Engineer: The target is the bifunctional adenosylcobalamin biosynthesis protein from Pseudomonadota.

Target sequence: MKELILGGARSGKSAHAQRRAAASGLPVTVIVTGTAGDAEMAERIAHHRAARPVHWRVVEAPLELAAALRAHAAPGRCLIVDCLTLWLMNVIDGDFEAERRALLEALPGLPGEVLFVANEIGLGIVPLGAETRRFRDEAGRLNQDLAAACERVTFVAAGLPLVLKG

Starting minibinder: GPLTEEELEEAFQRDKAHYVPITHGFFMQEKGKRIPPSDLSDEEIAERKRNATALVEHLLDQIYND

Folding the sequences together gives this model.
């Protein structure tokens, strides 16, 4: 099953994704999209930011998210992608349309449980500028594409989940 | 060992240095095409970089403190 977990700033969306993954009882791998650097330091930073259990495996995939999903998804396993918004920041100035297409094409065939975390930027305060609004709009389109491909969509506000789909 | 506040700040600055050029590159596009820098004034280019920096700082702050 694939689930998209959305939330604004300080919504508790990552903590909700972690509780969902922990409740599955499955081995969990976290795909972090935020940094392209020393893997050990990246794991320490991701663990600190997300307050994850120390025994969860962490894999970096700042660019080729579809490839990472295909490599790590398996029956009886749970993946958390944390997060789609940082992934978009990594790919937006490159081959974004190719990576978006690859991601959407990979989703129907993925085995196991897969949880996607994404910021709901469109409901929040954003810095000024037409260019900033373009990024906000692309994030919104990506979230719509993921929501259509996922069986479940949950919106987290004030630490509380609201199921939008599934 | 556990991360100090200095290590967290260093990581934030490293991530900012990584993401600002990428976001600025995207901000130097219109309708999917790169804007030649010669088509913009130095002030316009700098403004787009300031806006990219502000967006990156905004998003990273949300992630570090979520």
């Amino acid at each position: 099953m694939k689930e998209l977990i959305l939330g604004g700033a300080r919504s508790g969306k990552s903590a909700h994704a972690q509780r969902r993954a922990a409740a599955s009882g499955l081995p969990v791998t976290v795909i972090v999209t935020g940094t392209a650097g020393d893997a050990e330091m990246a794991e320490r930073i991701a663990h600190h930011r997300a307050a994850r259990p120390v025994h969860w495996r962490v894999v970096e995939a700042p660019l080729e998210l579809a490839a990472a999903l295909r490599a790590h998804a398996a029956p009886g396993r749970c993946l958390i992608v944390d997060c789609l918004t940082l992934w978009l920041m990594n790919v937006i100035d490159g081959d974004f349309e190719a990576e978006r297409r690859a991601l959407l094409e990979a989703l129907p065939g993925l085995p196991g449980e897969v949880l996607f975390v994404a910021n709901e930027i469109g409901l929040g305060i954003v810095p000024l500028g037409a260019e900033t609004r373009r990024f906000r709009d692309e994030a919104g389109r990506l979230n719509q594409d993921l929501a259509a491909a996922c069986e479940r969509v949950t919106f987290v506000a004030a630490g509380l989940p609201l199921v939008l789909k599934g | 060992g556990p991360l100090t506040e200095e290590e967290l700040e260093e990581a934030f600055q490293r991530d900012k240095a990584h993401y600002v050029p990428i976001t600025h590159g995207f901000f130097m596009q219109e309708k999917g095409k790169r804007i030649p820098p010669s088509d913009l004034s130095d002030e316009e280019i700098a403004e787009r970089k300031r806006n990219a920096t502000a967006l990156v700082e905004h998003l990273l702050d949300q992630i570090y403190n979520d």

Analyst: The structures and the effects on binding are all predicted from modelled interfaces, not measured.

Engineer: Would changing the binder's glutamate 7 to leucine, phenylalanine 27 to glutamate and tyrosine 64 to valine make a stronger or a weaker candidate?

Analyst: Far weaker, the predictions suggest, with no reliable bound arrangement. Originally, Glu7 forms a salt bridge with target Arg44, Phe27 rests against target Glu131 and Thr132, and Tyr64 against target Arg49. A glutamate beside Glu131 may be repelled, but no single replacement can be blamed.

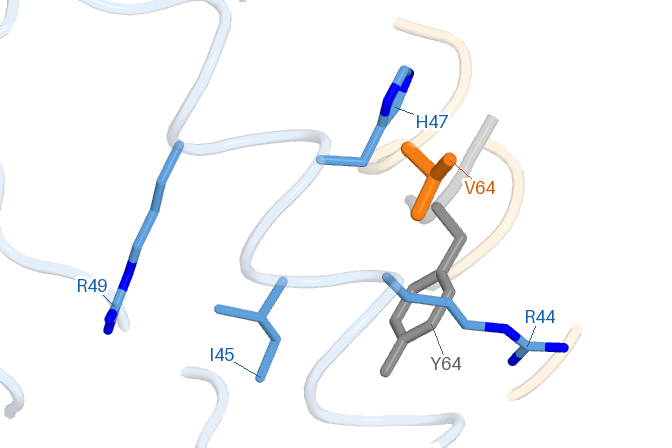
Binder tyrosine 64 to valine near target Arg49, with the old side chain gray, the new one orange and target residues blue. The close-ups each come from a single predicted structure, whose polar contacts are dashed; the text goes by what most predictions agree on, which may be fewer bonds.

Engineer: Would you expect proline 2 to arginine, alanine 11 to phenylalanine and arginine 48 to glutamate to destabilise the complex?

Analyst: Yes, severe destabilisation is predicted, and the binder cannot be placed with confidence. Beforehand, Pro2 grazes target Arg44, Ala11 meets target Ile45, and Arg48 pairs with target Glu131. Reversing that charge could contribute, though the replacements are not separated.

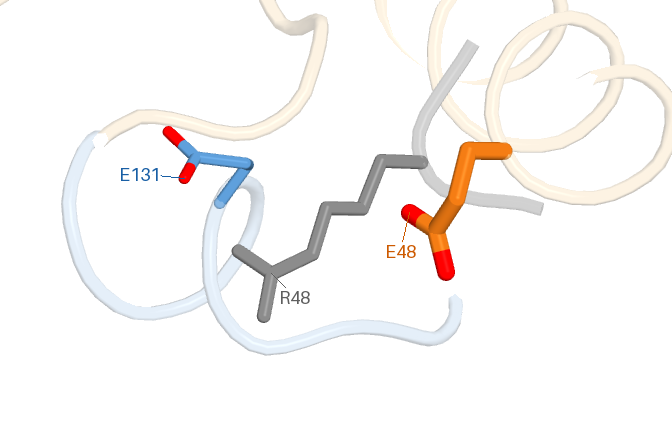
Binder arginine 48 to glutamate, beside target Glu131.

Engineer: Would the binder bind better or worse after phenylalanine 26 to methionine?

Analyst: Far worse, by prediction, with no convincing placement. Phe26, in the first helix, nestles against target Ile92, Asp93, Arg134 and Phe135, while its backbone hydrogen-bonds to Asp93 and Arg134. Flexible methionine is also hydrophobic, but presumably cannot stand in for a broad, rigid ring.

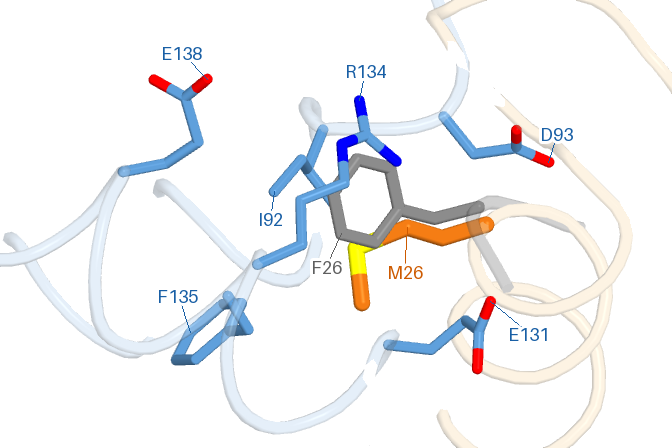
Binder phenylalanine 26 to methionine, among target Ile92, Asp93, Arg134 and Phe135.

Engineer: Rate threonine 23 to isoleucine: helps, hurts, or neutral?

Analyst: It is predicted to help, and this becomes the current lead. Thr23, in the first helix, has no consistent target contact, whereas isoleucine reaches target Phe135. Trading a hydroxyl for more hydrocarbon probably extends the hydrophobic patch beside binder Phe26.

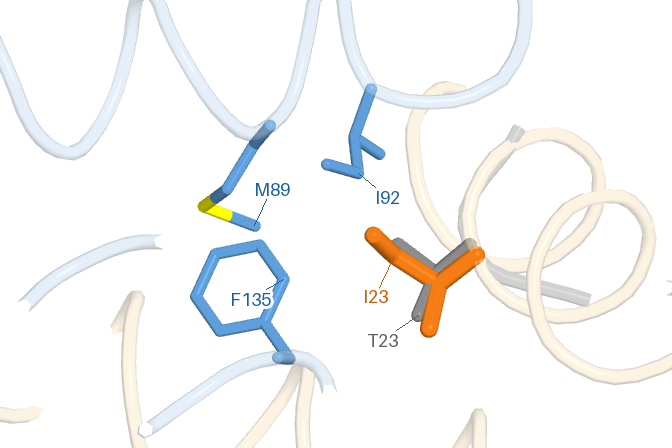
Binder threonine 23 to isoleucine, with target Met89, Ile92 and Phe135.

Engineer: What is the expected outcome of leucine 8 to tryptophan, aspartate 15 to alanine and leucine 60 to isoleucine?

Analyst: Binding is expected to stay about the same, so the current lead stands. Trp8 keeps leucine's contact with target His48, hydrogen-bonds to it and reaches target Ile45. Binder positions 15 and 60 give up only faint contacts, and Gln62 loses a hydrogen bond to target Asn119. Gains and losses may cancel.

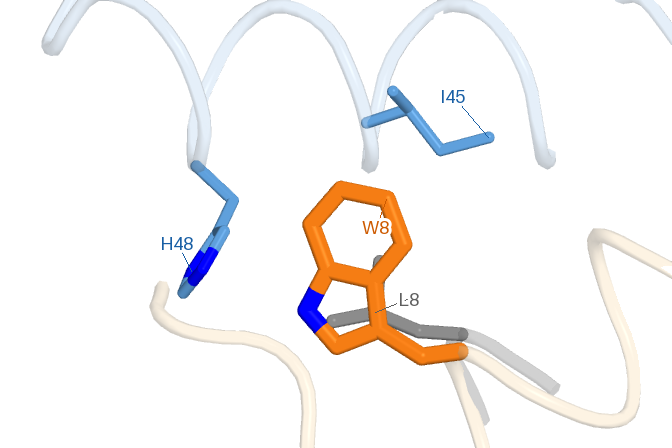
Binder leucine 8 to tryptophan, beside target Ile45 and His48.

Engineer: Is the candidate stronger or weaker with tyrosine 19 to glutamine, glutamine 29 to serine and leucine 59 to arginine?

Analyst: Much weaker as modelled, with no dependable binding position. In the current lead, Tyr19 covers target Leu86, Met89 and Asn90, Gln29 hydrogen-bonds to target Asp93, and Leu59 sits among target Met89, Ile121 and Phe135. Losing a ring and putting charge into a hydrophobic patch are both plausible causes.

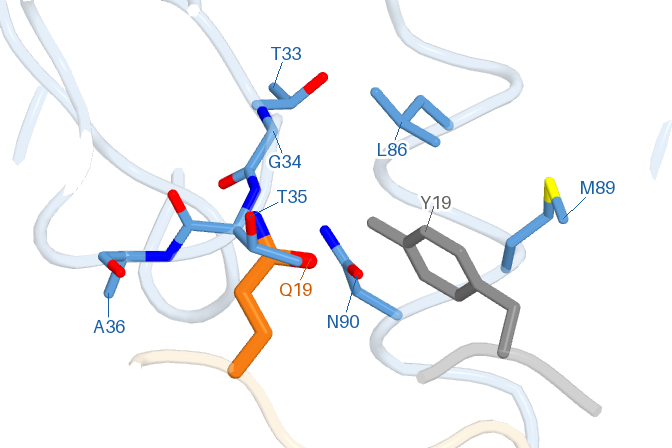
Binder tyrosine 19 to glutamine, overlaid on the earlier design's pose, near target Leu86, Met89 and Asn90.

Engineer: Would leucine 8 to glutamine, alanine 11 to phenylalanine and histidine 58 to phenylalanine destabilise the complex?

Analyst: No, it is predicted to be stabilised, and all three join Ile23 in the current lead. In the first helix, Gln8 adds a hydrogen bond to target His48, and Phe11 offers target Ile45 a larger surface. In the second, Phe58 gives up histidine's hydrogen bond to the target backbone but spreads from Pro127 across Ile125 and Val126. That nonpolar loop should suit it, though credit belongs to the set.

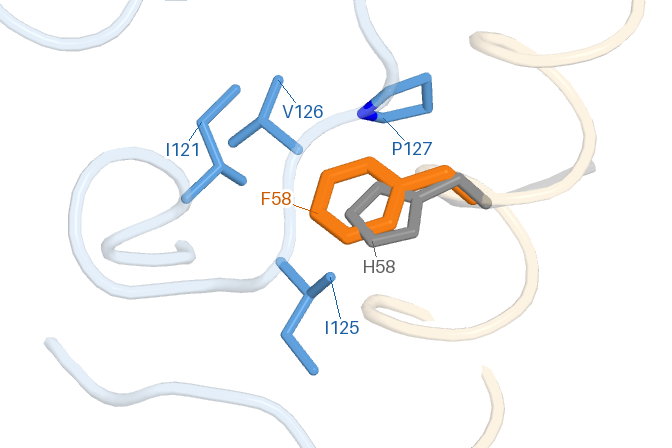
Binder histidine 58 to phenylalanine, with target Ile125, Val126 and Pro127.

Engineer: Is binding better or worse after phenylalanine 58 to arginine?

Analyst: Worse, according to the prediction. Arginine finds no lasting contact where the ring covered target Ile125, Val126 and Pro127, and binder Gln62 loses hydrogen bonds to target Ala9 and Asn119. This loop apparently prefers a ring to a charged chain.

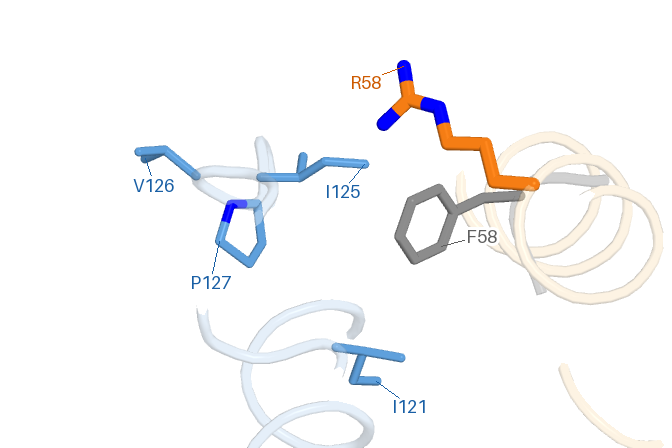
Binder phenylalanine 58 to arginine, near target Ile125, Val126 and Pro127.

Engineer: How do you rate phenylalanine 27 to histidine, alanine 54 to lysine and leucine 59 to isoleucine?

Analyst: This step hurts predicted binding. His27 keeps target Glu131 but loses Thr132, and Ile59 keeps target Met89 and Phe135 but loses Ile121. Lys54 meets target Pro127 more fully than alanine does, seemingly too little to offset the thinner packing.

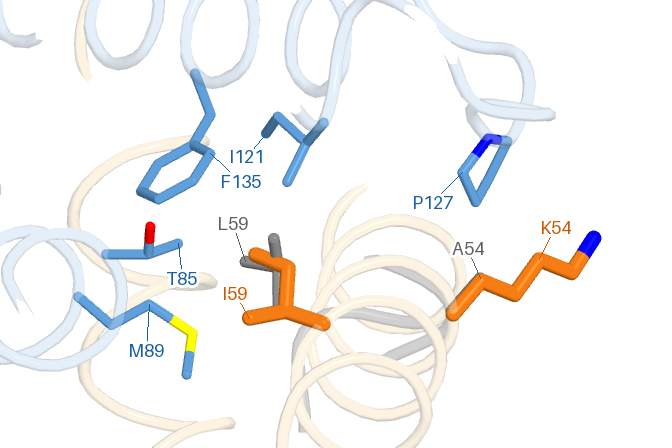
Binder leucine 59 to isoleucine and alanine 54 to lysine, with target Met89, Ile121, Pro127 and Phe135.

Engineer: What should we expect from glutamate 7 to tyrosine, asparagine 51 to glutamine and valine 56 to phenylalanine?

Analyst: Diminished binding is expected. Tyr7 trades the salt bridge with target Arg44 for contact with Met41, Gln51 reaches target Gly129, and Phe56 only skims target Met89, where valine sat snugly. Binder Leu3 also loses its packing against target Arg44 and His48, so the added bulk may unsettle the fit.

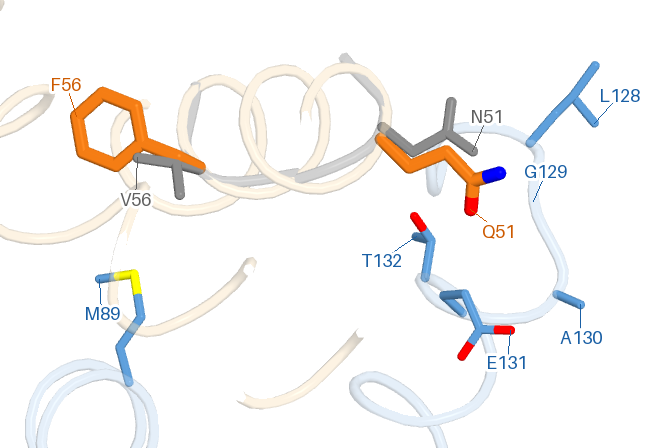
Binder asparagine 51 to glutamine and valine 56 to phenylalanine, with target Met89, Gly129 and Glu131.

Engineer: Would phenylalanine 26 to valine, phenylalanine 27 to tyrosine and tyrosine 64 to histidine give a stronger or a weaker candidate?

Analyst: A far weaker one, as computed. Val26 loses target Phe135 and the backbone hydrogen bonds to Asp93 and Arg134. His64 merely brushes target Arg49, which tyrosine both contacts and hydrogen-bonds. Tyr27 gains hydrogen bonds to target Thr132. The result fits a need for a ring at binder position 26, without isolating it.

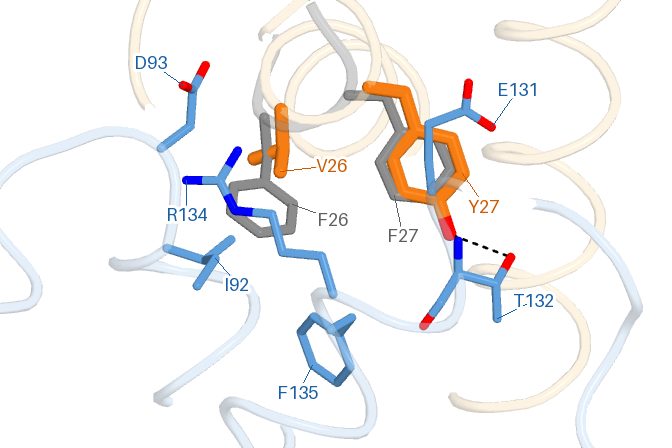
Binder phenylalanine 26 to valine and phenylalanine 27 to tyrosine, with target Asp93, Thr132, Arg134 and Phe135.

Engineer: Would you expect phenylalanine 58 to tryptophan to destabilise the complex?

Analyst: No, predicted stability stays about the same, and Phe58 is kept. Tryptophan covers the same target loop, adds Ile121 and Gly124, and hydrogen-bonds to the Ile125 backbone. Phenylalanine may already supply most of the useful packing.

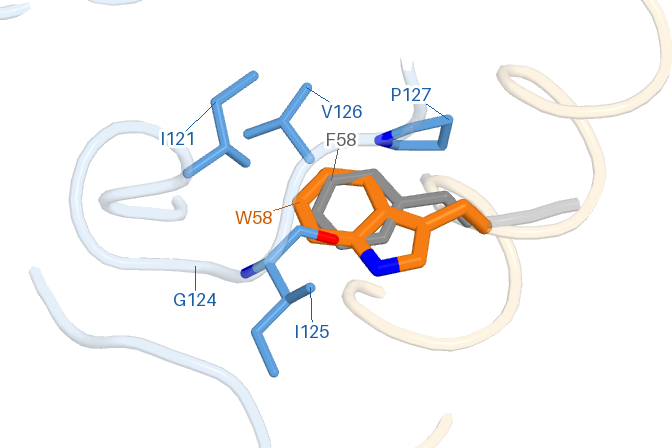
Binder phenylalanine 58 to tryptophan, with target Ile121 and Gly124 through Pro127.

Engineer: Would the binder do better or worse after arginine 48 to tryptophan?

Analyst: Neither, modelled binding is similar, so Arg48 stays. At this second-helix position, tryptophan loses the salt bridge to target Glu131 but still lies against it. Binder Asn51 gains a hydrogen bond to that glutamate, which may compensate.

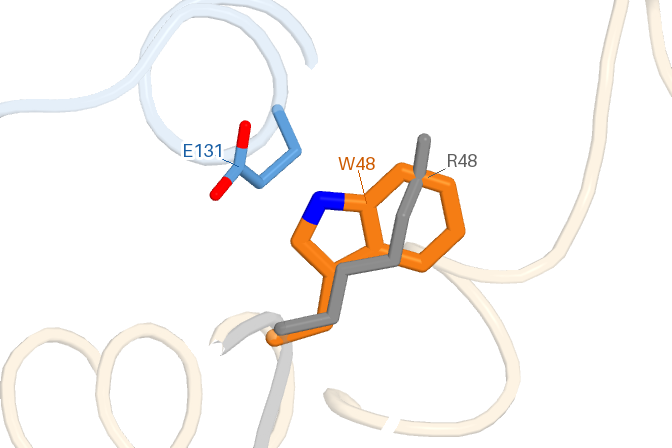
Binder arginine 48 to tryptophan, beside target Glu131.

Engineer: Rate leucine 55 to aspartate: helps, hurts, or neutral?

Analyst: Neutral in the predictions, leaving the current lead unchanged. Leu55, in the second helix, touches target Thr132 and Phe135, while aspartate keeps only Thr132. New hydrogen bonds from binder Gln29 and Asn51 may help, but the contacts do not fully explain why a charge is tolerated.

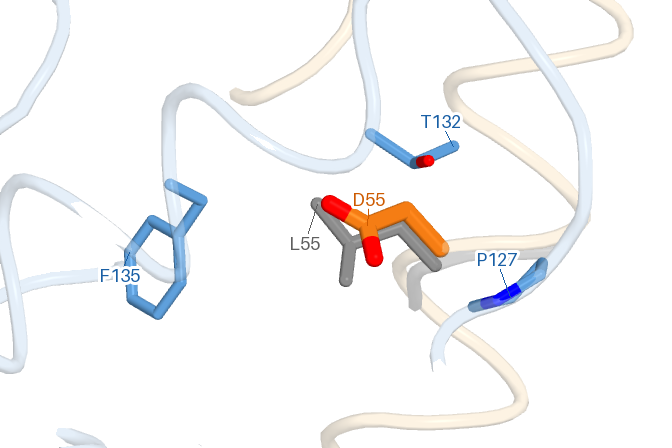
Binder leucine 55 to aspartate, with target Pro127, Thr132 and Phe135.

Engineer: What is the expected outcome of isoleucine 63 to tryptophan?

Analyst: Binding is predicted to diminish. Ile63, late in the second helix, fits against target Cys83, Thr85 and Leu86. Tryptophan loses Thr85 and reaches target Arg49 and Asp82, while binder Val56 parts from target Met89. The large ring may shift the helix.

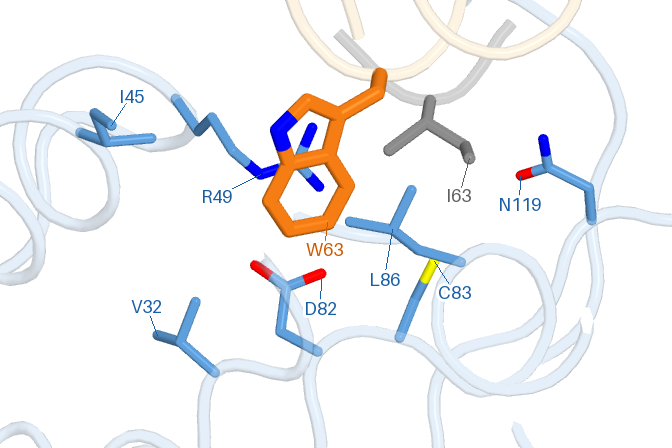
Binder isoleucine 63 to tryptophan, among target Arg49, Asp82, Cys83 and Leu86.

Engineer: Does phenylalanine 27 to tyrosine alone make a stronger or a weaker candidate?

Analyst: Weaker, the modelling suggests. The ring still meets target Glu131 and Thr132 and adds hydrogen bonds to Thr132, but binder Leu55 loses its contact there. Those bonds may not repay stripping water from the hydroxyl and disturbing a neighbour.

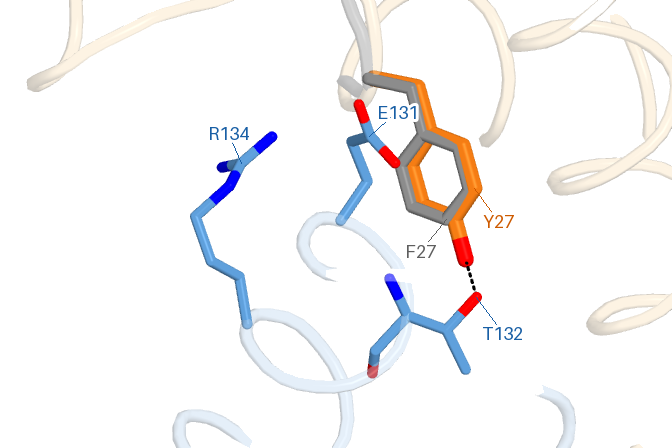
Binder phenylalanine 27 to tyrosine, with target Glu131, Thr132 and Arg134.

Engineer: Would isoleucine 22 to phenylalanine, phenylalanine 27 to glutamine and alanine 54 to methionine destabilise the complex?

Analyst: Yes, a large loss of stability is predicted. Binder position 22 stays marginal, and Met54 gains packing against target Pro127. Gln27 loses target Thr132, and neighbouring Phe26 loses packing against target Asp93, so disruption of that aromatic pair is a plausible cause.

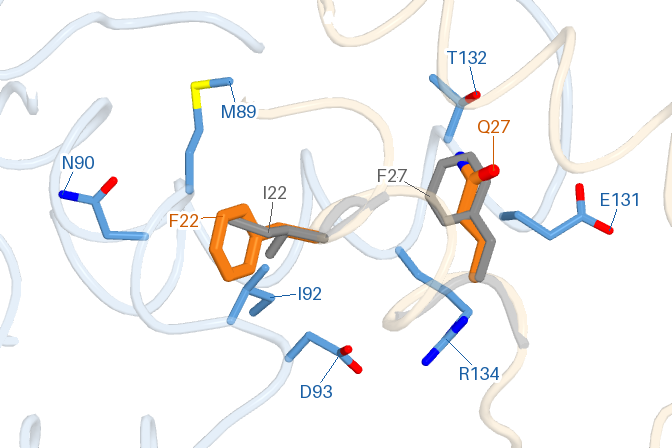
Binder phenylalanine 27 to glutamine and isoleucine 22 to phenylalanine, with target Asn90, Asp93, Glu131 and Thr132.

Engineer: Is binding better or worse after arginine 34 to valine?

Analyst: Worse, as predicted. From the loop between the binder's helices, Arg34 forms a salt bridge with target Asp93 and hydrogen-bonds to its backbone. Short, uncharged valine does neither, which likely explains the drop.

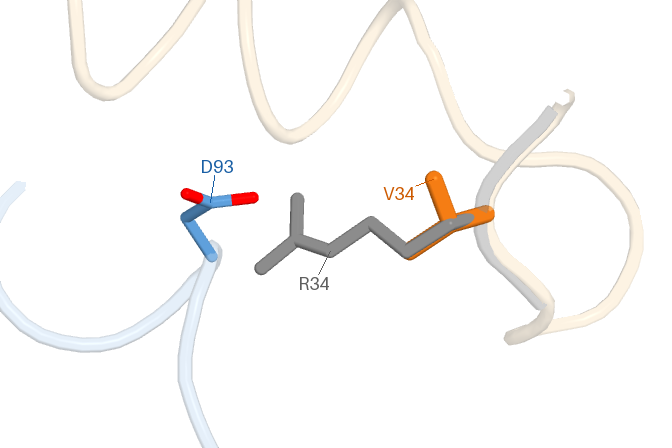
Binder arginine 34 to valine, near target Asp93.

Engineer: How do you rate proline 2 to glutamate, glutamine 29 to glutamate and aspartate 66 to asparagine?

Analyst: This step is predicted to hurt. Glu2 gains a backbone hydrogen bond to target Arg44, but Glu29 puts a like charge beside target Asp93, where glutamine made a hydrogen bond. At the binder's tail, Asn66 hydrogen-bonds to target Lys13 and Ser14 but loses the Lys13 salt bridge. Either of those charge changes could be responsible.

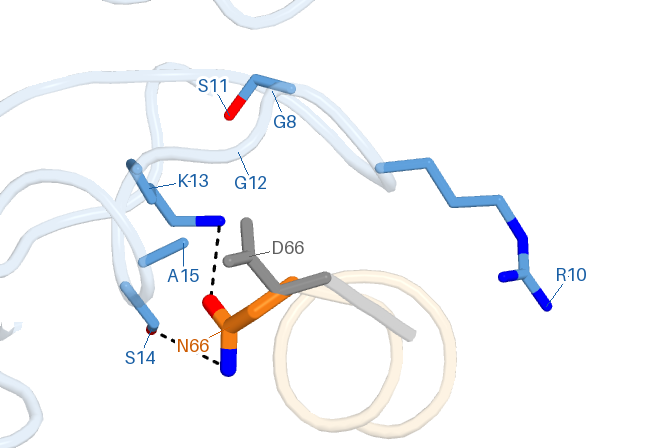
Binder aspartate 66 to asparagine, with target Ser11, Gly12, Lys13 and Ser14.

Engineer: Which design comes out best overall?

Analyst: The one carrying threonine 23 to isoleucine, leucine 8 to glutamine, alanine 11 to phenylalanine and histidine 58 to phenylalanine. It is predicted to be far better than the start, with a confidently modelled interface.

Final sequence: GPLTEEEQEEFFQRDKAHYVPIIHGFFMQEKGKRIPPSDLSDEEIAERKRNATALVEFLLDQIYND

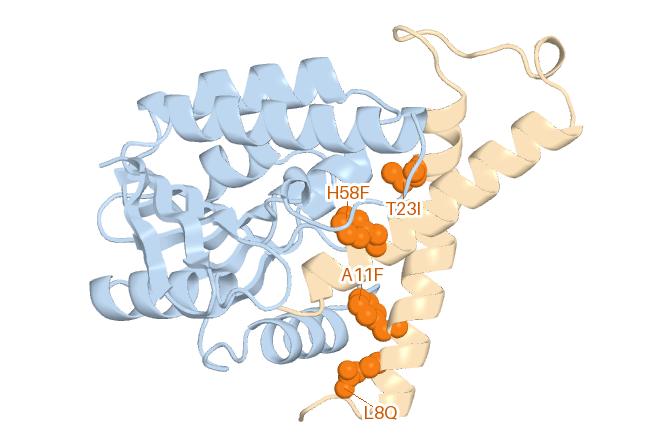
The final complex, with the target pale blue, the binder pale orange and side chains that differ from the start as orange spheres.

Engineer: What does this target want from a binder?

Analyst: The predictions favor well-fitted hydrophobic side chains: binder Phe26, Ile23 and Leu59 around target Phe135, Phe27 against target Glu131 and Thr132, a nonpolar aromatic at 58 along target Ile125 to Pro127, and compact Ile63 near target Leu86. Around these they favor polar partners, chiefly binder Arg34 for target Asp93. Binder Glu7, Gln8, Phe11, Tyr19, Gln29, Tyr64 and Asp66 also look useful, though, like Leu59, they are judged only in combined steps.

Binder positions 48 and 55 appear more forgiving. The predictions argue against removing the ring at 26, making 27 more polar, putting arginine at 58, enlarging 63 to tryptophan or, less certainly, placing acids beside target Asp93 and Glu131. Extra contacts alone do not reliably improve predicted binding.